Tuning a minibinder against a Thermoprotei ZPR1-type zinc finger protein

The surface covered by this 63-residue minibinder consisted of an exposed beta strand, the loop following it and a neighbouring helical face. It belonged to a zinc finger ZPR1-type domain-containing protein from Thermoprotei, and the sequence here may be just one domain of that protein.

Target sequence: MSDKKIINEYLMDCPICKAKNSLVIREIIYDMPQYGMSLIVGAKCEKCGYRFSYIIPYEIGKKRIIELKIENERDLNIIMFIGENTDIEIPEIKTEILSSELDEGFVTTVEGLLIRIREQVKTICTDEDNCKNYLMQIDRLLHLNEAFTIKLHDNYGRTRIYSEKIKVNYE

Starting binder: MPWWILRIRDDDGNALVILFNFNGPEPVPLPEREAASMSPEELRRAARERFLEETGVDLAEER

The two are predicted to dock like this:
């Protein structure tokens, strides 16, 4: 307890009460005597009091495939703790996000992920028809005009998704 | 500095590939002719080489 060290603190919209920037997320690195180095994630909404926590051991876990279907606004708000060495697919728009050797993981909502992809494409895109079509496809997903799938290849078993809708396959 | 590879395939068998960081500098395009058919490992290798060429930073040394 006395040796814990907060390494990151940030805000997200609360998935329960929807209050903007009200869910405070703190990340702590702690060397647990029985489990080794771990990332401890704690969250609390300052508006409604909703809270949760995760412990994500740095020890490599079982490789698995996580699948999540996005069909409504609640699904767009699903929080994903993307672990190191996790590849992401969105098949409906033929899009992949591949990890690298320097990947440290990241945290995002489903909506936040789409917005970030859109930003990267807008920065690089030179007004080609394919770029404009892709940006329209992302906007359709953001507006829930079409259901879509997020498929995660969680090679180190460190990814955590706060949702009852995930489907996990260890093969 | 962490980085990722964004690959977007089109209907013609081509792909747009972008190297990016969620909180870092502007993205870097990876103009590979066979990007759509490359394995993830081939893409990572090409990305590392291109990033070093474009920025002078060797991603393998940024640990």
């Amino acid at each position: 307890m006395s040796d814990k060290k907060i390494i990151n603190e940030y805000l997200m919209d609360c998935p329960i009460c929807k209050a903007k920037n009200s869910l405070v997320i703190r990340e702590i690195i702690y060397d647990m005597p029985q489990y080794g180095m771990s990332l401890i994630v704690g969250a609390k909404c300052e508006k409604c009091g909703y809270r949760f926590s995760y412990i994500i051991p740095y020890e490599i876990g079982k490789k698995r495939i996580i699948e999540l279907k996005i069909e409504n606004e609640r699904d767009l708000n699903i929080i994903m703790f993307i672990g190191e060495n996790t590849d992401i697919e969105i098949p409906e728009i033929k899009t992949e996000i591949l990890s690298s050797e320097l990947d440290e993981g990241f945290v995002t909502t489903v909506e936040g992920l789409l917005i970030r992809i859109r930003e990267q494409v807008k920065t690089i895109c030179t007004d080609e028809d394919n770029c404009k079509n892709y940006l329209m496809q992302i906007d359709r997903l953001l507006h829930l005009n079409e259901a879509f799938t997020i498929k995660l290849h969680d090679n180190y078993g460190r990814t955590r998704i706060y949702s009852e809708k995930i489907k996990v396959n260890y093969e | 500095m962490p980085w990722w590879i964004l690959r977007i395939r089109d209907d013609d068998g081509n792909a747009l590939v972008i190297l990016f960081n969620f909180n870092g500098p502007e993205p870097v395009p990876l103009p590979e002719r066979e990007a759509a058919s490359m394995s993830p490992e081939e893409l990572r290798r090409a990305a590392r080489e291109r990033f070093l060429e474009e920025t002078g930073v060797d991603l393998a040394e940024e640990r």

All structures and effects on binding came from computer modelling, not from measurement. Each mutant was made from the best design so far, which I call the reference, and compared with it. Residues belong to the binder unless marked as the target's.

The first mutant was R7L/N21D. In the binder's first strand, R7 made a backbone hydrogen bond and a salt bridge with target E96, while loop residue N21 only grazed target R116 and Q120. Predicted affinity fell. L7 kept the backbone bond and rested against target E96, and the D21 backbone bonded to target R116. Leucine cannot pair with a carboxylate, so the lost salt bridge was a likely cost, though N21D may have contributed.

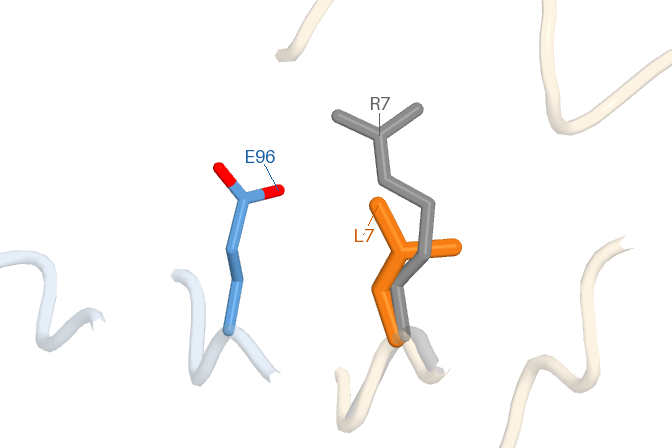
R7L beside target E96, with the old side chain in gray, the new one in orange and the target residue in blue. Each close-up shows one of several predicted models, with close polar atoms joined by dashes; the text goes by what most predictions agree on, which may be fewer bonds.

W3T/L43I changed a loop tryptophan that lay against target S100 and L102, and a second-helix leucine that just reached target L98. The pair was predicted to diminish binding. T3 retained the backbone hydrogen bond to target S100 but lost the ring's packing. I43 settled against target L98, apparently too small a gain to replace a broad aromatic surface.

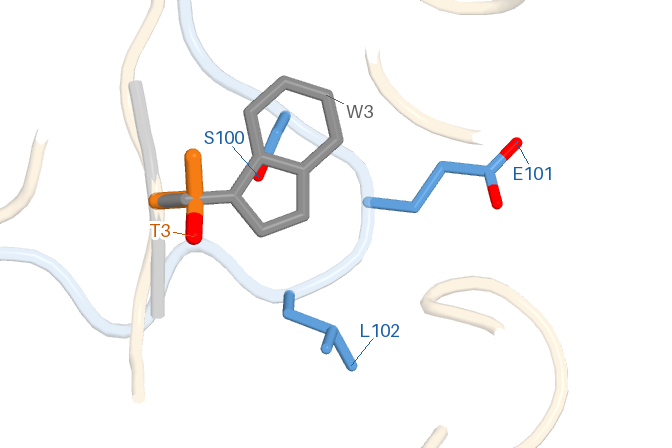
W3T with target S100, E101 and L102.

In F20I/F22L, two aromatic rings became aliphatic side chains. F20, in the second strand, touched target I97 and Q120, and F22, in the following loop, touched target F106, L113 and R116. This was predicted to be harmful. I20 packed only against target Q120, and L22 only against target F106, though its backbone bond to target R116 survived. Reduced hydrophobic coverage may explain the result, but neither mutation was tested alone.

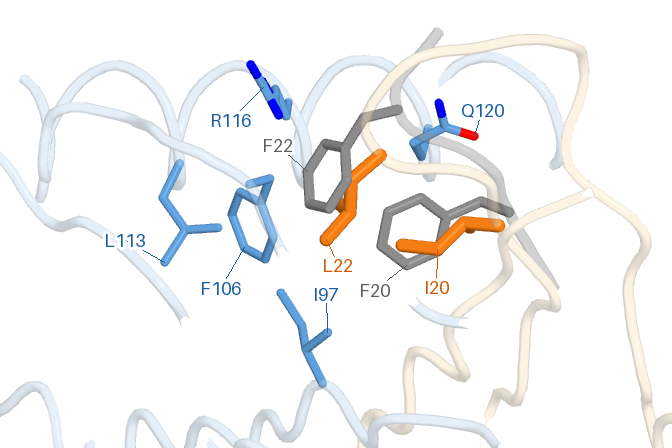
F20I and F22L among target I97, F106, L113, R116 and Q120.

R7I/F20Y replaced the arginine paired with target E96 and added a hydroxyl to the ring lying on target I97 and Q120. Predicted affinity fell sharply, and the binder could not be placed reliably. Losing the charge pair while putting a polar group near a hydrophobic contact was a plausible cause.

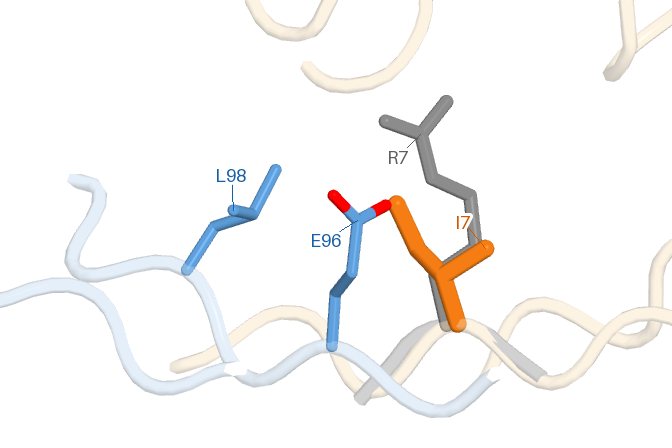
R7I near target E96 and L98.

P40T/R44K altered the second helix, where P40 rested on target L98 and R44 formed a salt bridge with target D87 and a hydrogen bond to the backbone of target S99. The mutant was predicted to diminish binding. Both new residues only skimmed their partners, although I5, L16 and I18 gained packing. Lysine kept the charge but probably could not span both partners as arginine's guanidinium group had, and the lost proline contact may also have mattered.

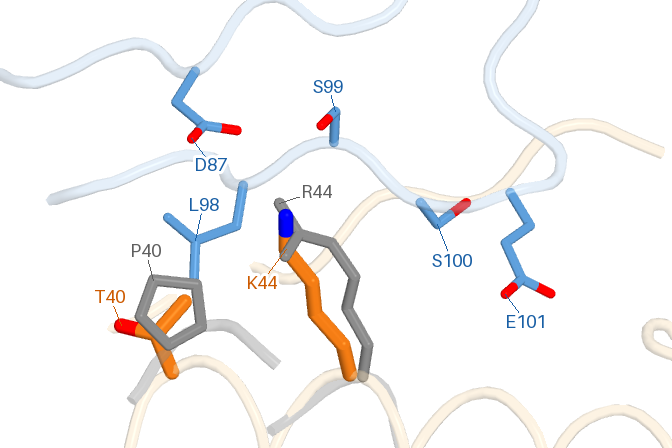
P40T and R44K facing target D87, L98 and S99.

Next came I5N/R63F. First-strand I5 paired through its backbone with target L98, and C-terminal R63 touched target L102. The combination was predicted to be very harmful, and no dependable bound arrangement emerged. Asparagine favors beta structure much less than isoleucine, so it may have unsettled the pairing strand, with the share of R63F unknown.

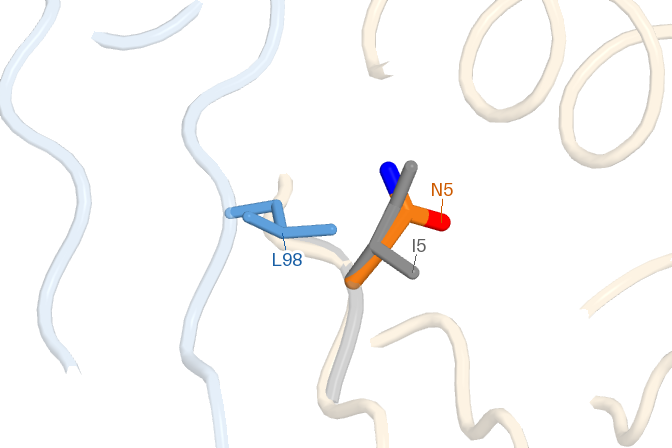
I5N next to target L98.

I5L/N23T changed the same partner of target L98, along with a loop asparagine at the fringe of target R116. Predicted affinity held about level, and the starting design remained the reference. L5 preserved the backbone bond, while T23 made no lasting contact. Position 5 seemed able to accept another hydrophobic side chain.

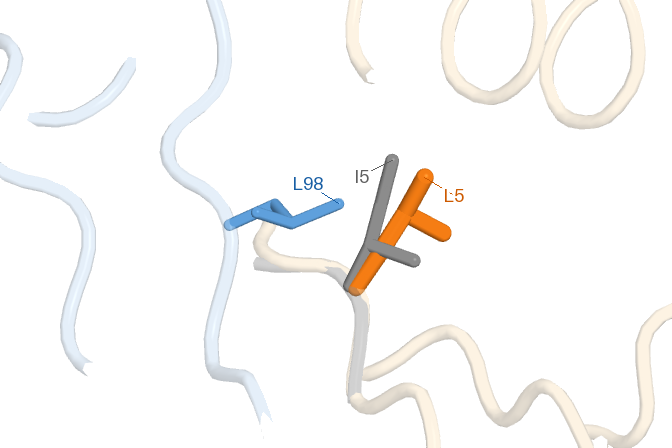
I5L next to target L98.

I5K/I18T put a charge opposite target L98 and shortened second-strand I18, which sat against target V121 and I124. It was predicted to diminish binding greatly, leaving the binder's position uncertain. Threonine would cover those aliphatic residues poorly, and lysine may have been a further burden on the first strand.

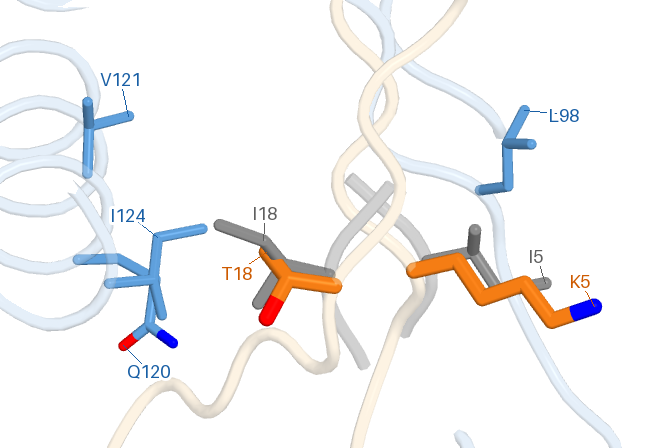
I5K and I18T with target L98, Q120, V121 and I124.

D10F/F22M replaced a first-strand aspartate hydrogen bonded to target N130 and the ring touching target F106, L113 and R116. The mutations were predicted to be harmless but offered no advantage, and were not kept. F10 leaned on target N130, M22 still reached target F106 and R116, and D12 picked up a hydrogen bond to target N130. These substitute contacts may have balanced the losses.

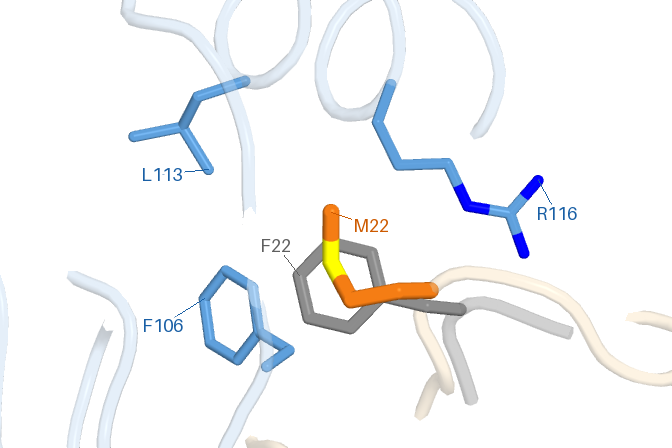
F22M beside target F106, L113 and R116.

In P2R/R7Q, the N-terminal proline had only brushed target L102, D103 and E104, whereas the arginine held the salt bridge to target E96. Predicted affinity fell steeply, with no trustworthy complex to inspect. The binder's net charge was unchanged, which hinted that the location of the positive charge mattered, although P2R could have done its own damage.

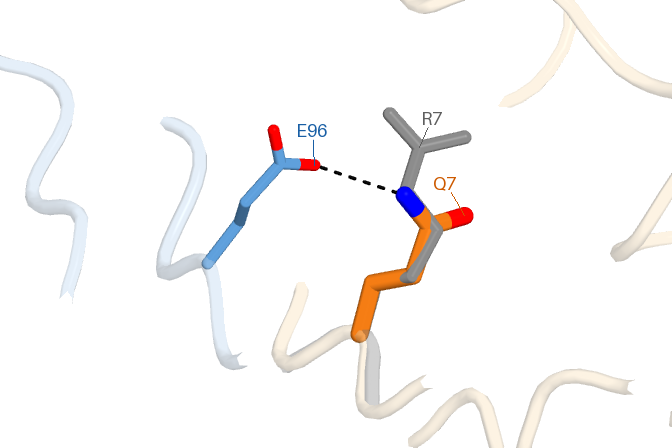
R7Q opposite target E96.

L6N/I8Q put amides at two first-strand positions, where L6 had contacted target I117 and I8 had contacted target Y134. This was predicted to be severely harmful, and the binder found no convincing placement. Burying amides without hydrogen-bond partners is costly, which probably made them a poor match for this hydrophobic part of the target's helices.

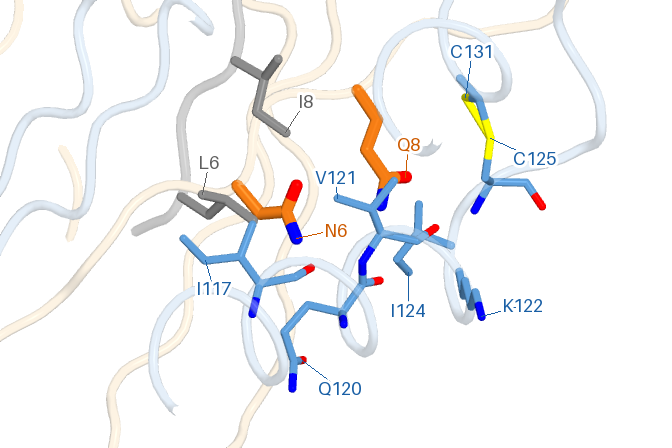
L6N and I8Q, with the mutant laid onto the reference pose, near target I117, V121 and I124.

R9Y/E62L involved first-strand R9, which paired with the backbone of target K94, packed against that residue and formed a salt bridge with target E96. E62, in the tail, touched target L102. Predicted affinity was essentially unchanged, so the reference stood. Y9 kept both interactions with target K94, L62 lost steady contact, and F22 gained a contact with target T108. The salt bridge from position 9 therefore looked dispensable.

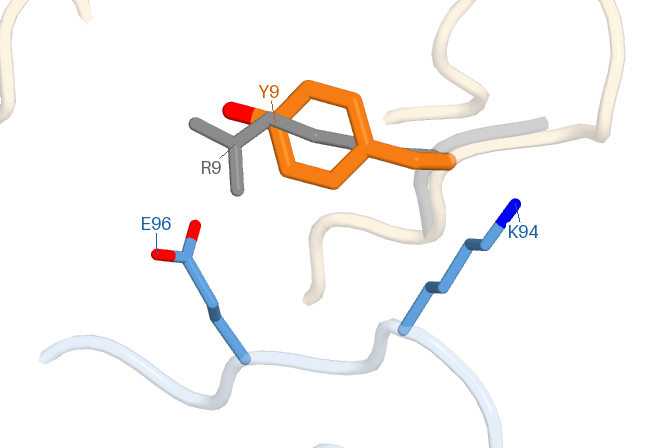
R9Y alongside target K94 and E96.

W4D/L43M exchanged the first-strand tryptophan nestled against target I97, D103 and F106, plus the helix leucine at the edge of target L98. The pair was predicted to diminish binding drastically, and the model gave no reliable docking. I suspect W4D, since it removed a large hydrophobic surface and put an acid near target D103, but its effect was not isolated.

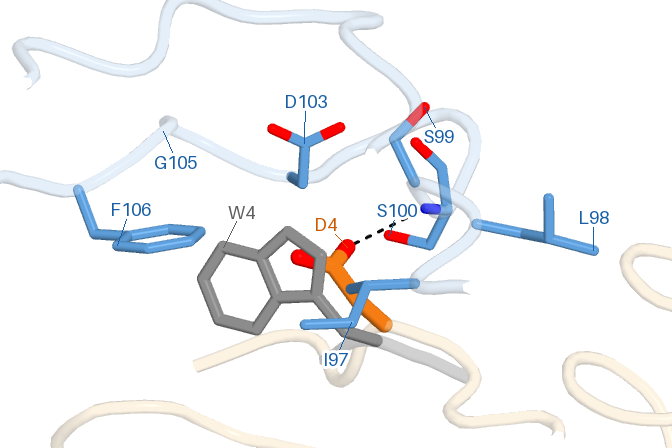
W4D among target I97, D103, F106 and their neighbours.

R7E/I8L reversed the charge facing target E96 and reshaped the side chain touching target Y134. Predicted affinity fell a long way, and the bound geometry was unresolved. Repulsion between the glutamates was a reasonable explanation, perhaps compounded by losing a strand-favoring, beta-branched residue at position 8.

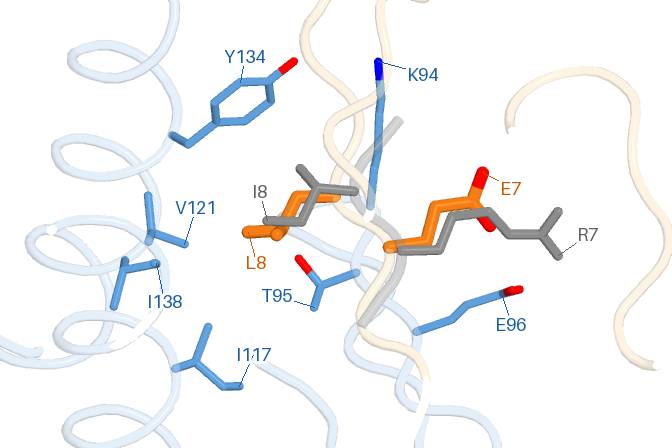
R7E and I8L with target T95, E96, I117 and Y134.

E26L/E62P removed two loop glutamates, of which E26 had no persistent target contact and E62 lay against target L102. It was predicted to boost binding and became the reference. L26 only grazed target I124, and P62 had no stable partner. Elsewhere, P25 now packed against target T123 and I124, and P2 against target E104, while P27, P29 and L59 lost contacts. The benefit may have come from resettled loops or less repulsion from the target's acidic residues, since the new side chains' own contacts explained little.

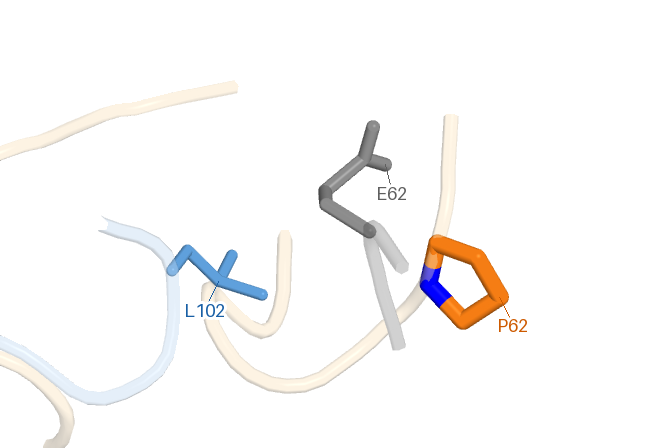
E62P near target L102.

On that background, F22A/E32P trimmed the ring then resting on target F106 and R116, and put proline at a first-helix position with no regular target contact. Predicted affinity rose, and both mutations were carried forward. A22 scarcely reached target R116 and P32 stayed off the interface, so the contacts did not explain the gain. Proline may have stiffened the binder, or removing another acid may have helped.

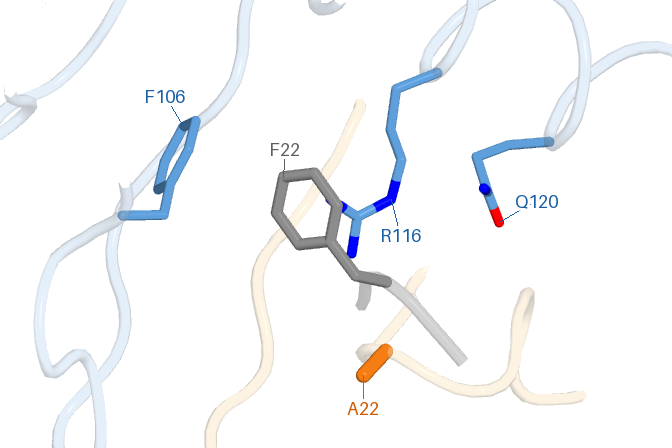
F22A beside target F106, R116 and Q120.

F20E/G24L replaced the ring now contacting target I97, R116 and Q120, and a loop glycine lightly touching target Q120. It was predicted to be highly harmful. The binder adopted a different pose, with E20 disengaged and L24 against target Y35, P57 and E104. A carboxylate probably could not fill the aromatic site, and losing glycine may have strained the loop.

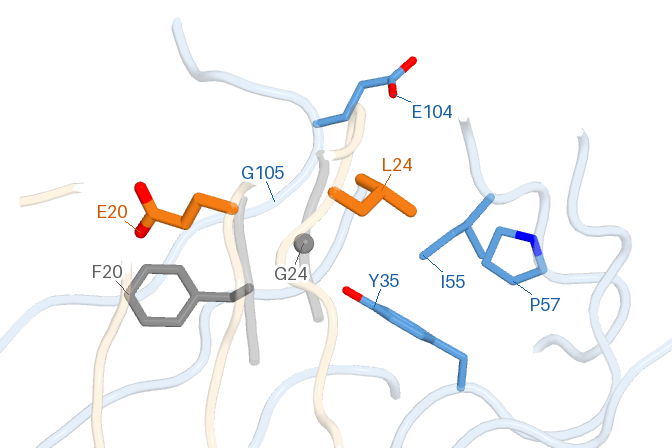
F20E and G24L, with the reference binder laid onto the new pose, near target Y35, P57 and E104.

R7Y/I18F introduced rings in place of the arginine paired with target E96 and the isoleucine touching target Q120, V121 and I124. Predicted affinity fell markedly. Y7 kept the backbone bond and lay against target E96 without a salt bridge, and F18 retained target V121 and I124 but lost target Q120. The missing charge fitted the other position 7 mutants, though phenylalanine may also have been too bulky.

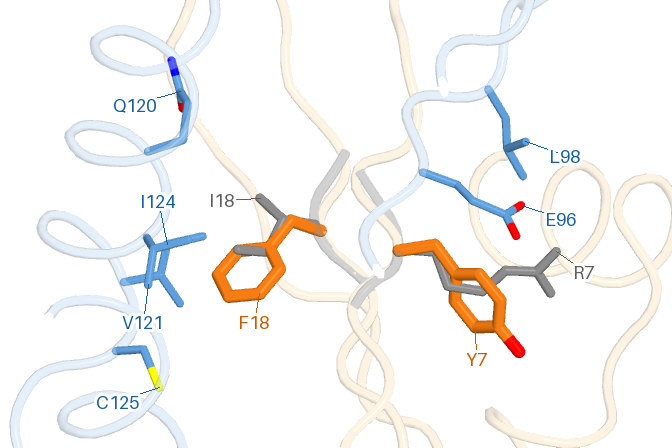
R7Y and I18F with target E96, Q120, V121 and I124.

D11E/P25D lengthened a loop acid that formed a salt bridge with target K94 and replaced the proline lying on target T123 and I124. This was predicted to diminish binding. E11 maintained the salt bridge, but D25 touched only target T123, and W3 lost its packing against target L102. A charge beside hydrophobic target I124 seemed the likelier problem.

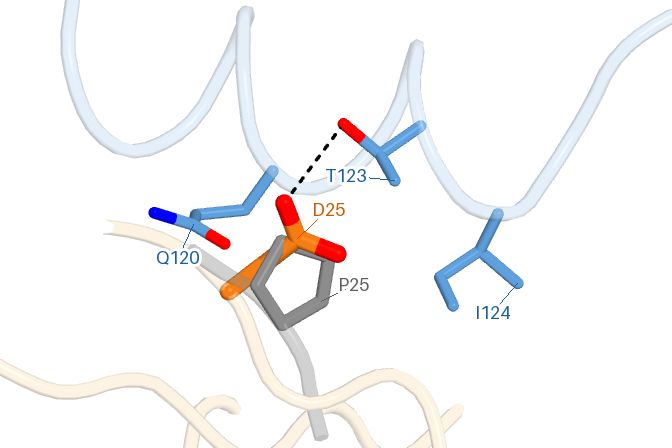
P25D beside target Q120, T123 and I124.

The best design overall was F22A/E26L/E32P/E62P, with a predicted affinity far above that of the starting binder and a confidently modelled interface.

Final binder: MPWWILRIRDDDGNALVILFNANGPLPVPLPPREAASMSPEELRRAARERFLEETGVDLAEPR

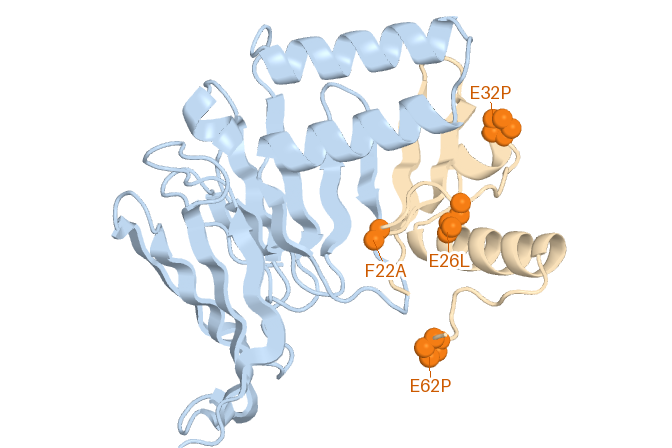
The whole final complex, with the target in pale blue, the binder in pale orange and the side chains that differ from the start as orange spheres.

For this target, the predictions favored a binder strand whose backbone paired through positions 5, 7 and 9 with target L98, E96 and K94. Mutations always came in pairs, so individual preferences remain inferences. Position 5 accepted isoleucine or leucine, and position 9 arginine or tyrosine, but every mutant lacking R7 scored lower. Around that strand, the favored side chains were large aromatics at W3, W4 and F20, aliphatics at L6, I8 and I18 against the target's helices, and proline at position 25 against target T123 and I124. Salt bridges completed the final model, joining D11 to target K94, R44 to target D87 and R48 to target E101.

The predictions argued against polar or charged replacements at positions 4, 5, 6, 8, 18, 20 and 25, and against giving up the arginines at 7 and 44. Position 22 did not need its ring. They favored keeping the strand pairing and its hydrophobic flank intact while replacing peripheral glutamates with leucine or proline.